An aspartate sits next to a tryptophan in one loop of the target, a VVA0879 family protein from Actinomycetes. The site around it is mostly loops, mixing hydrophobic side chains with basic ones, and the binder is a nanobody.

Target sequence: MTATTEPRTLTQAELIVEATDRFGADPLKWAFLCPSCGDIATGQDFREALAANPRKHRSGADLTASDIVGQECIGRTLGALLKGQGKYAGRGCDWAAYGLFAGPWTITLPEGRTMHAFPLAPAA

Starting nanobody: QVQLQESGGGLVQAGGSLRLSCAASGNTSGIYAMGWYRQAPGKEREFVAGISYRGPRYADSVKGRFTISRDNAKNTVYLQMNSLKPEDTAVYYCAAEEVDFGELYWGQGTQVTVSS

Predicted complex (target, then binder):
């Protein structure tokens, strides 16, 4: 599994096409692979995790699933960020594409900025 | 508002060792994790090692040779680099991640050069 997480650079449009072809048109069903721990999570998984574990931006605005799906491991919503080394035994881990473990994908946005992301999960 | 200061870079022969340090100052209360990236000429910056509440993590290319550790009292992380190879030659950047979603803080970088 870790051998399939090779770096890629895509435009946002290319990502949307690839995700739609693989998972269908509903973005809540698009699945991303955490390259650190191997967890595969969808937008729906994040929506449910955030409903049970609300989070906020540094600005104070509520985080939504669309803010974080594909950019961080679901474990960050499920308790992996809590203090206490070695305490977390839940799903996922504490890595983020925008954090210390950048990428491995780079997404070029229409306005020319780039962002880092987790890979789309493989088809089943 | 977080400032990172690297030290410990230099020139070393292949097979040798170096220890990098990174001290964080400023408003450090929100820092969740600290670590190291490196950038060789003509290449993109790549992850080397990081340490968080969940412990250390390493890029595959450095596992078994590099060890990351932290001194919480000093807000300082260390990268012990053993069995150095010429391909480890790069500018090494310290990075810090805050607990909330946001951008990384970066140090200025310290040059590591490994000669044969």
């Amino acid at each position: 599994m870790t051998a399939t997480t090779e770096p890629r650079t895509l435009t946002q449009a290319e990502l949307i096409v690839e995700a739609t072809d693989r998972f269908g048109a509903d973005p809540l069903k698009w699945a991303f692979l955490c390259p650190s721990c191997g967890d595969i999570a969808t937008g729906q998984d994040f929506r449910e995790a955030l409903a049970a574990n609300p989070r906020k931006h540094r600005s104070g605005a509520d985080l939504t699933a669309s803010d974080i799906v594909g950019q961080e491991c679901i474990g960050r919503t499920l308790g992996a960020l809590l203090k206490g080394q070695g305490k977390y035994a839940g799903r996922g881990c504490d890595w983020a594409a925008y954090g210390l473990f950048a990428g491995p994908w780079t997404i070029t946005l229409p306005e020319g900025r780039t962002m880092h992301a987790f890979p789309l999960a493989p088809a089943a | 508002q977080v400032q990172l200061q690297e030290s410990g870079g230099g020139l070393v022969q292949a097979g040798g060792s170096l220890r990098l340090s990174c001290a964080a100052s400023g408003n450090t209360s929100g820092i969740y994790a600290m670590g190291w990236y490196r950038q060789a000429p003509g290449k993109e910056r790549e992850f080397v090692a990081g340490i968080s509440y969940r412990g250390p993590r390493y890029a595959d290319s450095v596992k078994g040779r590099f060890t990351i550790s932290r001194d919480n009292a000093k807000n300082t992380v260390y990268l012990q680099m053993n069995s150095l190879k010429p391909e480890d030659t790069a500018v090494y950047y310290c990075a810090a991640e805050e607990v909330d979603f946001g951008e990384l803080y970066w140090g200025q970088g310290t040059q590591v050069t490994v000669s044969s």

All structures here are computed, and the effect of each substitution is inferred from a prediction, with nothing measured. Residues are numbered sequentially along each chain, without an antibody numbering scheme.

At the start, the binder's Tyr32, Ser52, Arg54 and Arg57 gather around that aspartate, Asp94. Its framework residues Tyr37 and Phe47 lie against target Leu100, while Glu97 and Glu98 of CDR3 pair with target Arg76 and Arg58. Each trial is compared with the incumbent, the best design so far.

In trial 1, Y53R likely favors complex formation. In CDR2, tyrosine rests against target Lys83, whereas arginine hydrogen-bonds to the backbone of target Ala80 and Leu82. Its long side chain carries several donors, which plausibly suit the loop's carbonyls. The pose shifts, and the binder's Tyr32, Ser52 and Arg54 each lose a hydrogen bond. This variant becomes the incumbent.

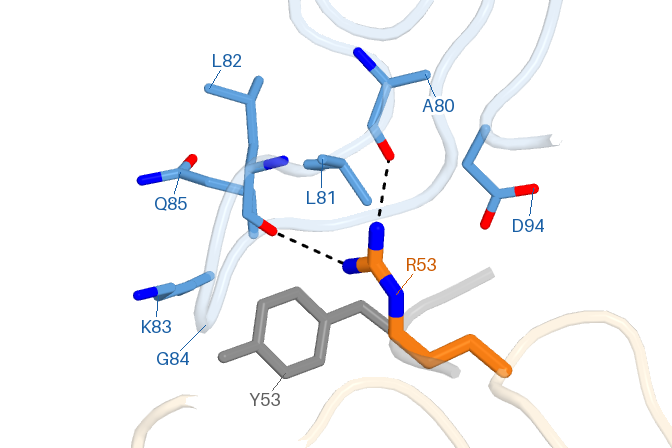
Y53R near target Ala80, Leu82 and Lys83, with the old side chain gray, the new one orange and target residues blue. These views use one predicted model apiece and draw its polar contacts as dashes; some don't hold up in repeat predictions, and the text doesn't count them.

Trial 2, R53V with F101R, is likely a setback. The variant cannot be placed reliably, so any explanation rests on the incumbent's contacts. Valine cannot supply the side-chain hydrogen bonds of binder Arg53, and in CDR3 a positive charge replaces a ring that grazes target Leu63 and Tyr98.

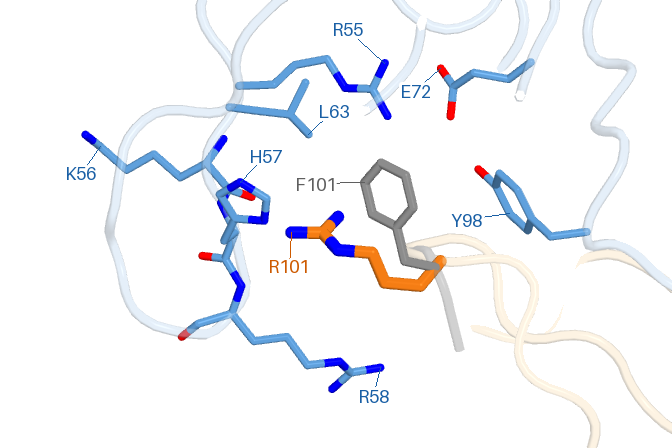
F101R near target Arg58, Leu63 and Tyr98, laid onto the earlier pose.

Trial 3 combines G35N, R57W, F101Q and L104R, and seems to hurt predicted binding badly. No dependable pose emerges. In the incumbent, binder Arg57 lies against target Trp95 and Phe101, while binder Leu104 covers target Gly99 and Leu100. Disturbing these hydrophobic contacts could be costly, but no single substitution can be blamed.

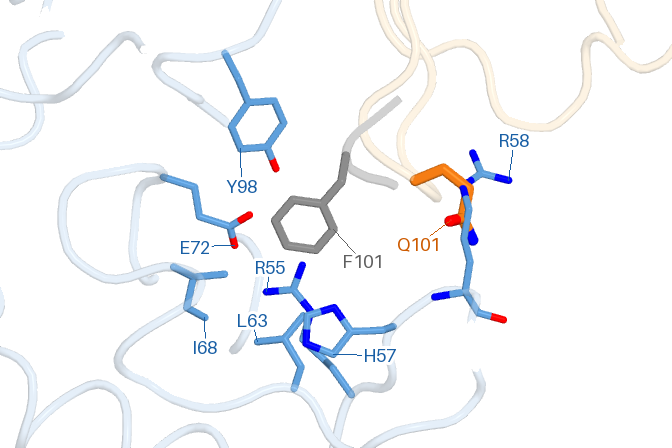
F101Q near target Leu63, Ile68 and Tyr98, laid onto the earlier pose.

The G50M, F101L variant of trial 4 probably binds worse, by prediction, and its placement is uncertain. Binder Gly50, in CDR2, just reaches target Leu100 and Phe101, so methionine may lack room. Leucine keeps binder position 101 hydrophobic, but its own effect is unknown.

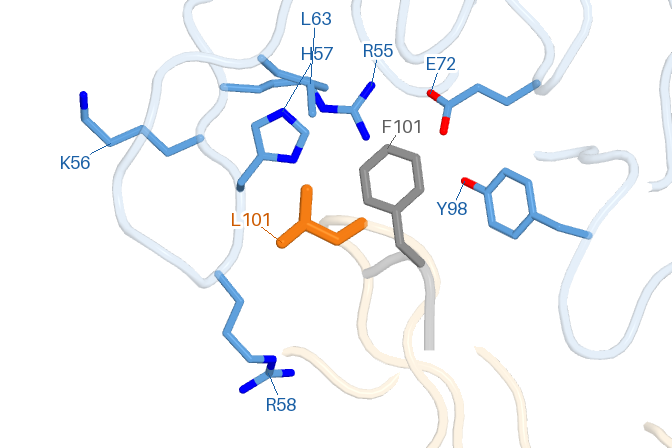
F101L near target Leu63 and Tyr98.

In trial 5, S29N with G102S likely disfavors complex formation. Binder Ser29, in CDR1, only brushes target Lys83, and Gly102, in CDR3, has no consistent partner. With no reliable pose for the variant, the contacts leave the loss unexplained.

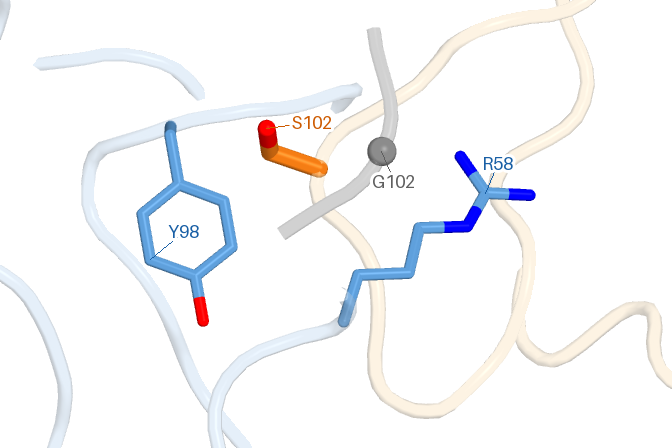
G102S near target Arg58 and Tyr98.

Trial 6, comprising A33K, G35N, D100V and F101W, is likely a large setback, again with an unresolved pose. Binder Ala33 and Gly35, in CDR1, border target Leu100, where larger polar side chains may fit poorly. The CDR3 substitutions alter only glancing contacts, with target Arg58, Leu63 and Tyr98.

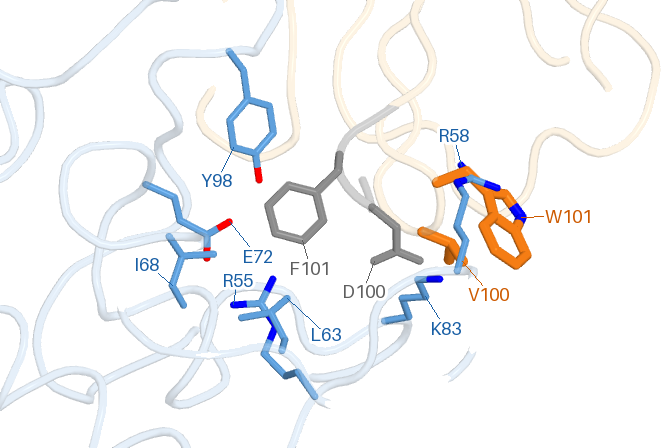
F101W and D100V near target Arg58, Leu63 and Tyr98, laid onto the earlier pose.

Trial 7, A33M alone, seems to hurt predicted binding and yields no trustworthy pose. Methionine should suit target Leu100 chemically, so size is the likelier problem, a reading that also fits the lysine tried here.

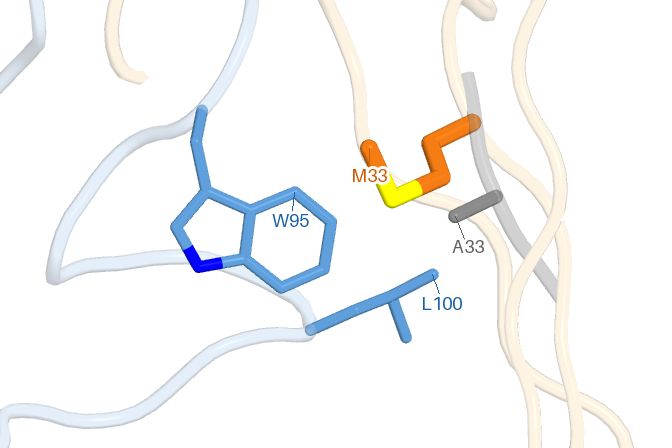
A33M near target Trp95 and Leu100.

The G50S, A95P variant of trial 8 is expected to bind worse and has no settled placement. Both original binder residues lightly touch target Leu100. Serine adds a hydroxyl beside this hydrophobic surface, and proline may distort the base of CDR3.

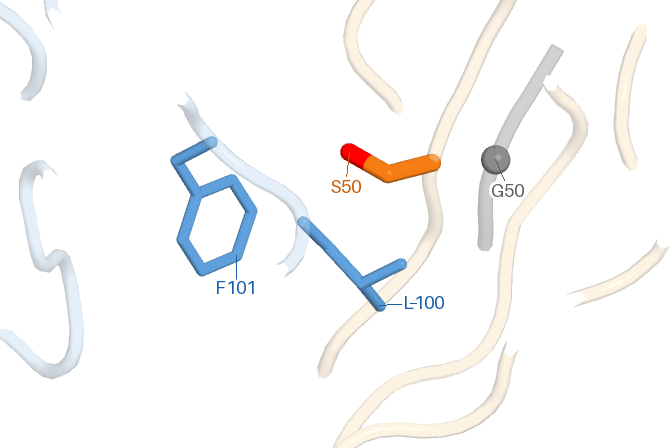
G50S near target Leu100 and Phe101.

In trial 9, G35D with R54Y likely disfavors complex formation strongly, leaving the pose undetermined. Tyrosine removes the positive charge of binder Arg54, which lies against target Cys93 and Asp94, and aspartate brings a negative charge near target Leu100. Each variant replacing Gly35 fares much worse, although each carries other changes.

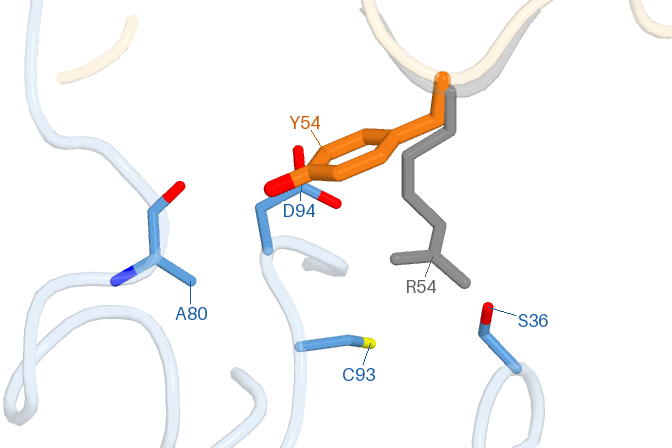
R54Y near target Cys93 and Asp94, laid onto the earlier pose.

Trial 10, G102L with Y105D, is likely an improvement. Neither CDR3 position has a regular partner beforehand. Now leucine nestles against target His57, Ile68 and Tyr98, and aspartate forms a salt bridge with target Arg58. Binder Arg54 also gains contact with target Trp95, while Tyr37 loses its packing against target Leu100. Added burial and charge pairing may both contribute, and the two substitutions join the incumbent.

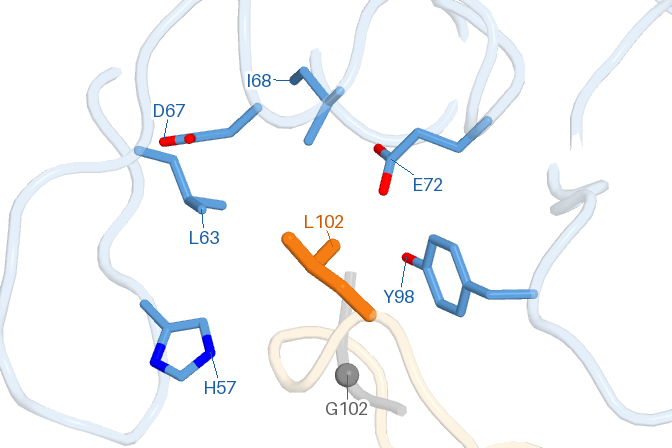
G102L near target His57, Ile68 and Tyr98, with the old binder laid onto the new pose.

Trial 11 combines S29F, S52W, D100G and F101V, and seems to help predicted binding. Where binder Ser52 only grazes target Phe101, tryptophan lies against both that ring and Trp95 and hydrogen-bonds to Asp94. An indole, with its broad face and single donor, suits such a patch. Binder Phe29 adds a hydrogen bond to target Lys83 through its backbone.

There are losses too. Binder Asp100 and Phe101, by now engaged with the target stretch from Arg55 to Arg58, give up a salt bridge, hydrogen bonds and packing, and binder Leu102 leaves target Tyr98. The gains evidently outweigh this, and all four substitutions are kept.

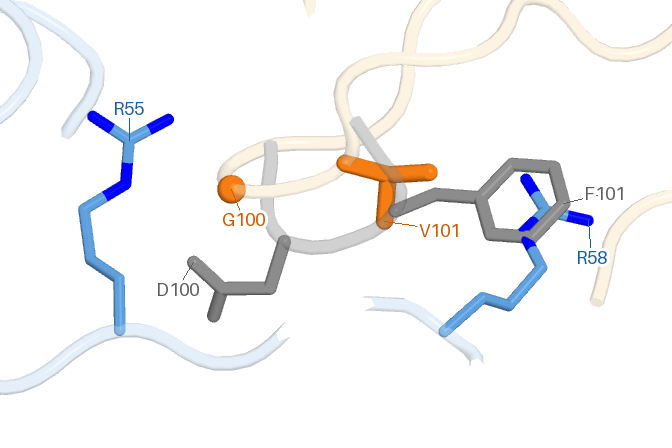
D100G and F101V near target Arg55 and Arg58, with the old binder laid onto the new pose.

The W52S, L102T variant of trial 12 is predicted to bind much worse. Serine loses the tryptophan's contacts with target Asp94, Trp95 and Phe101. Threonine still reaches target Leu63 but, unlike leucine, misses Ile68. Two hydrophobic contacts shrink together, so their costs cannot be separated.

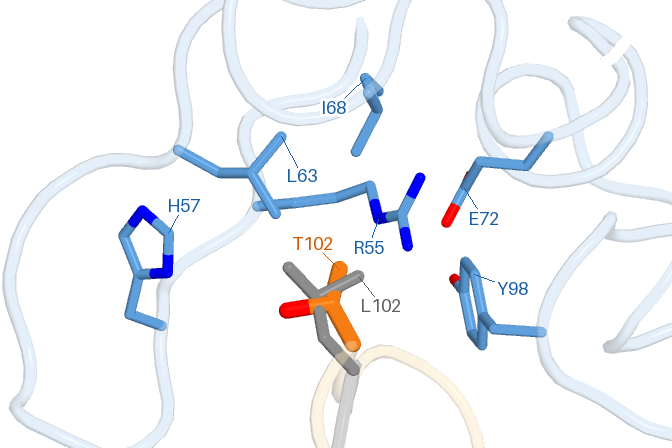
L102T near target Leu63 and Ile68.

In trial 13, G30N with P56T likely favors complex formation. Neither position, in CDR1 and CDR2 respectively, holds a lasting contact before or after. Binder Arg54 gains packing against target Asp94, and binder Arg57 against target Ala102, so the benefit may be indirect, through loop shape. Both substitutions are carried forward.

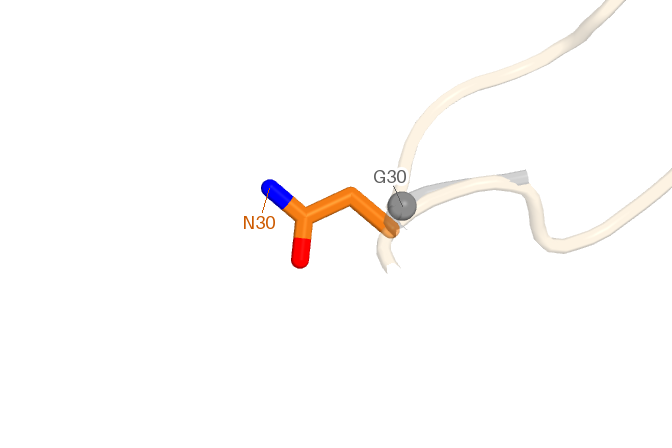
G30N, with no target residue close enough to draw.

Trial 14, R57Y with L102W, is likely a large setback. Tyrosine stays against target Trp95 and Ala102 but loses the arginine's hydrogen bonds to the backbone of target Leu100 and Phe101. Tryptophan keeps the leucine's partners, target Leu63, Ile68 and Tyr98, adding His57 and a hydrogen bond to Tyr98. Extra contacts in one place do not guarantee a better interface.

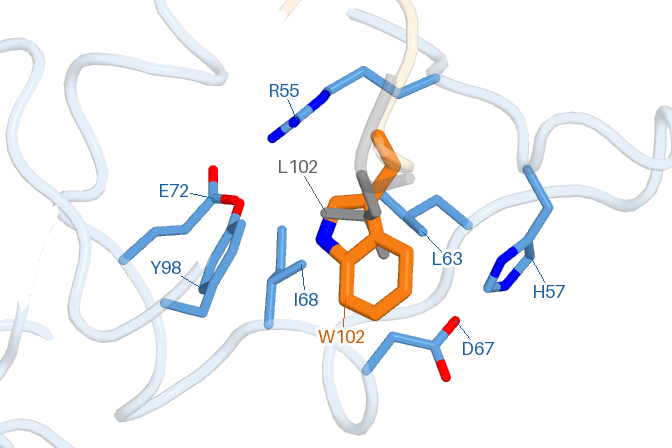
L102W near target His57, Leu63, Ile68 and Tyr98.

Trial 15 combines Y32H, W52S, R53Y and L102V, and seems to hurt predicted binding badly. Histidine and serine both lose hydrogen bonds to target Asp94, tyrosine loses those to the backbone of target Ala80 and Leu82, and valine falls short of target Ile68. Any of these losses could contribute.

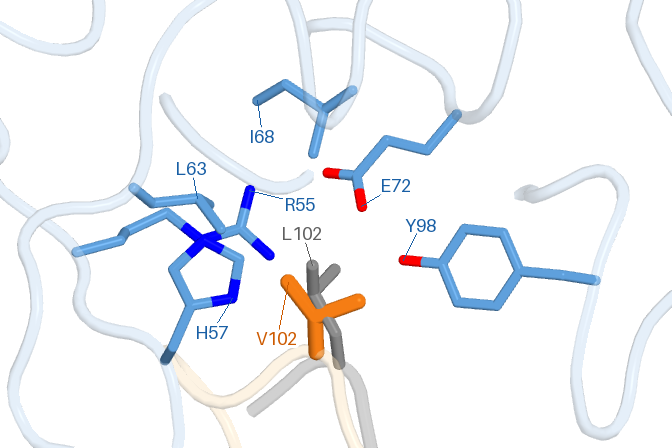
L102V near target Leu63, Ile68 and Tyr98.

The R54K, E97Q variant of trial 16 is expected to bind much worse. Binder Arg54 hydrogen-bonds to target Ser36 and forms a salt bridge with Asp94, whereas lysine, despite its charge, only skims Asp94. Neutral glutamine forfeits the salt bridge between binder Glu97 and target Arg76. Two conservative-looking substitutions thus remove two ion pairs.

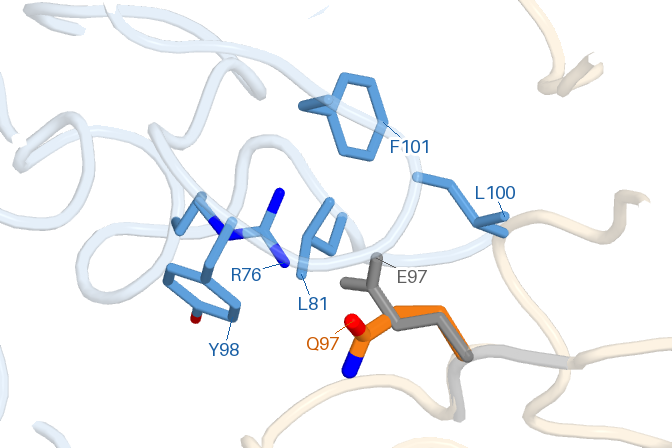
E97Q near target Arg76, Tyr98 and Leu100.

In trial 17, R57V likely disfavors complex formation strongly. Valine retains target Trp95 but loses Phe101, Ala102 and the backbone hydrogen bonds, and contacts elsewhere rearrange. This lone substitution isolates the value of binder Arg57. Since the tryptophan and tyrosine variants also fare badly, arginine's combination of reach and donors probably matters more than bulk.

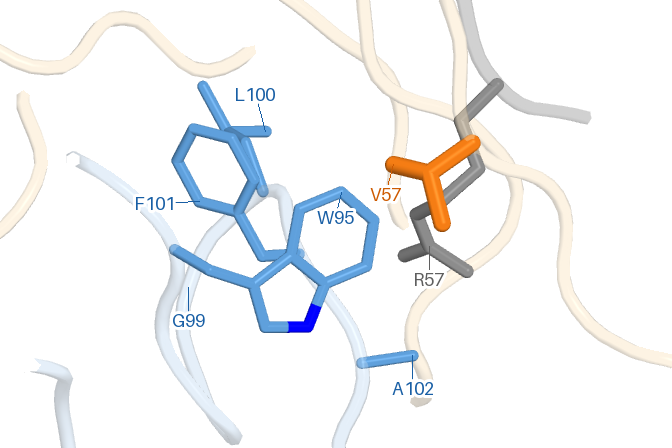
R57V near target Trp95, Leu100, Phe101 and Ala102.

The best design is therefore that of trial 13, carrying S29F, G30N, S52W, Y53R, P56T, D100G, F101V, G102L and Y105D. It is predicted to bind far better than the start, with a confidently modelled interface.

Final nanobody: QVQLQESGGGLVQAGGSLRLSCAASGNTFNIYAMGWYRQAPGKEREFVAGIWRRGTRYADSVKGRFTISRDNAKNTVYLQMNSLKPEDTAVYYCAAEEVGVLELDWGQGTQVTVSS

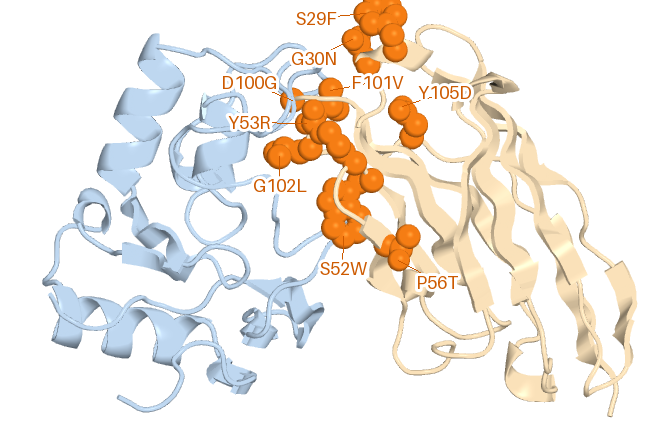
The final complex, target pale blue and binder pale orange, with side chains that differ from the start as orange spheres.

Against this target, the predictions favor arginines at binder positions 53 and 57, where they bond to the backbone of target loops. These two have the clearest support, from single substitutions. Evidence from combined changes favors surrounding target Asp94 with binder Tyr32, Trp52 and Arg54, the tryptophan also covering target Trp95 and Phe101. It also favors leucine at binder position 102, facing target Leu63, Ile68 and Tyr98, and acidic residues at 97 and 105, facing target Arg76 and Arg58.

The predictions discourage enlarging binder Ala33 and, less certainly, Gly35 and Gly50, which start out beside target Leu100. They also argue against shrinking the hydrophobic side chains at binder positions 52 and 102, or trading the arginines and Glu97 for residues that cannot keep their hydrogen bonds and salt bridges.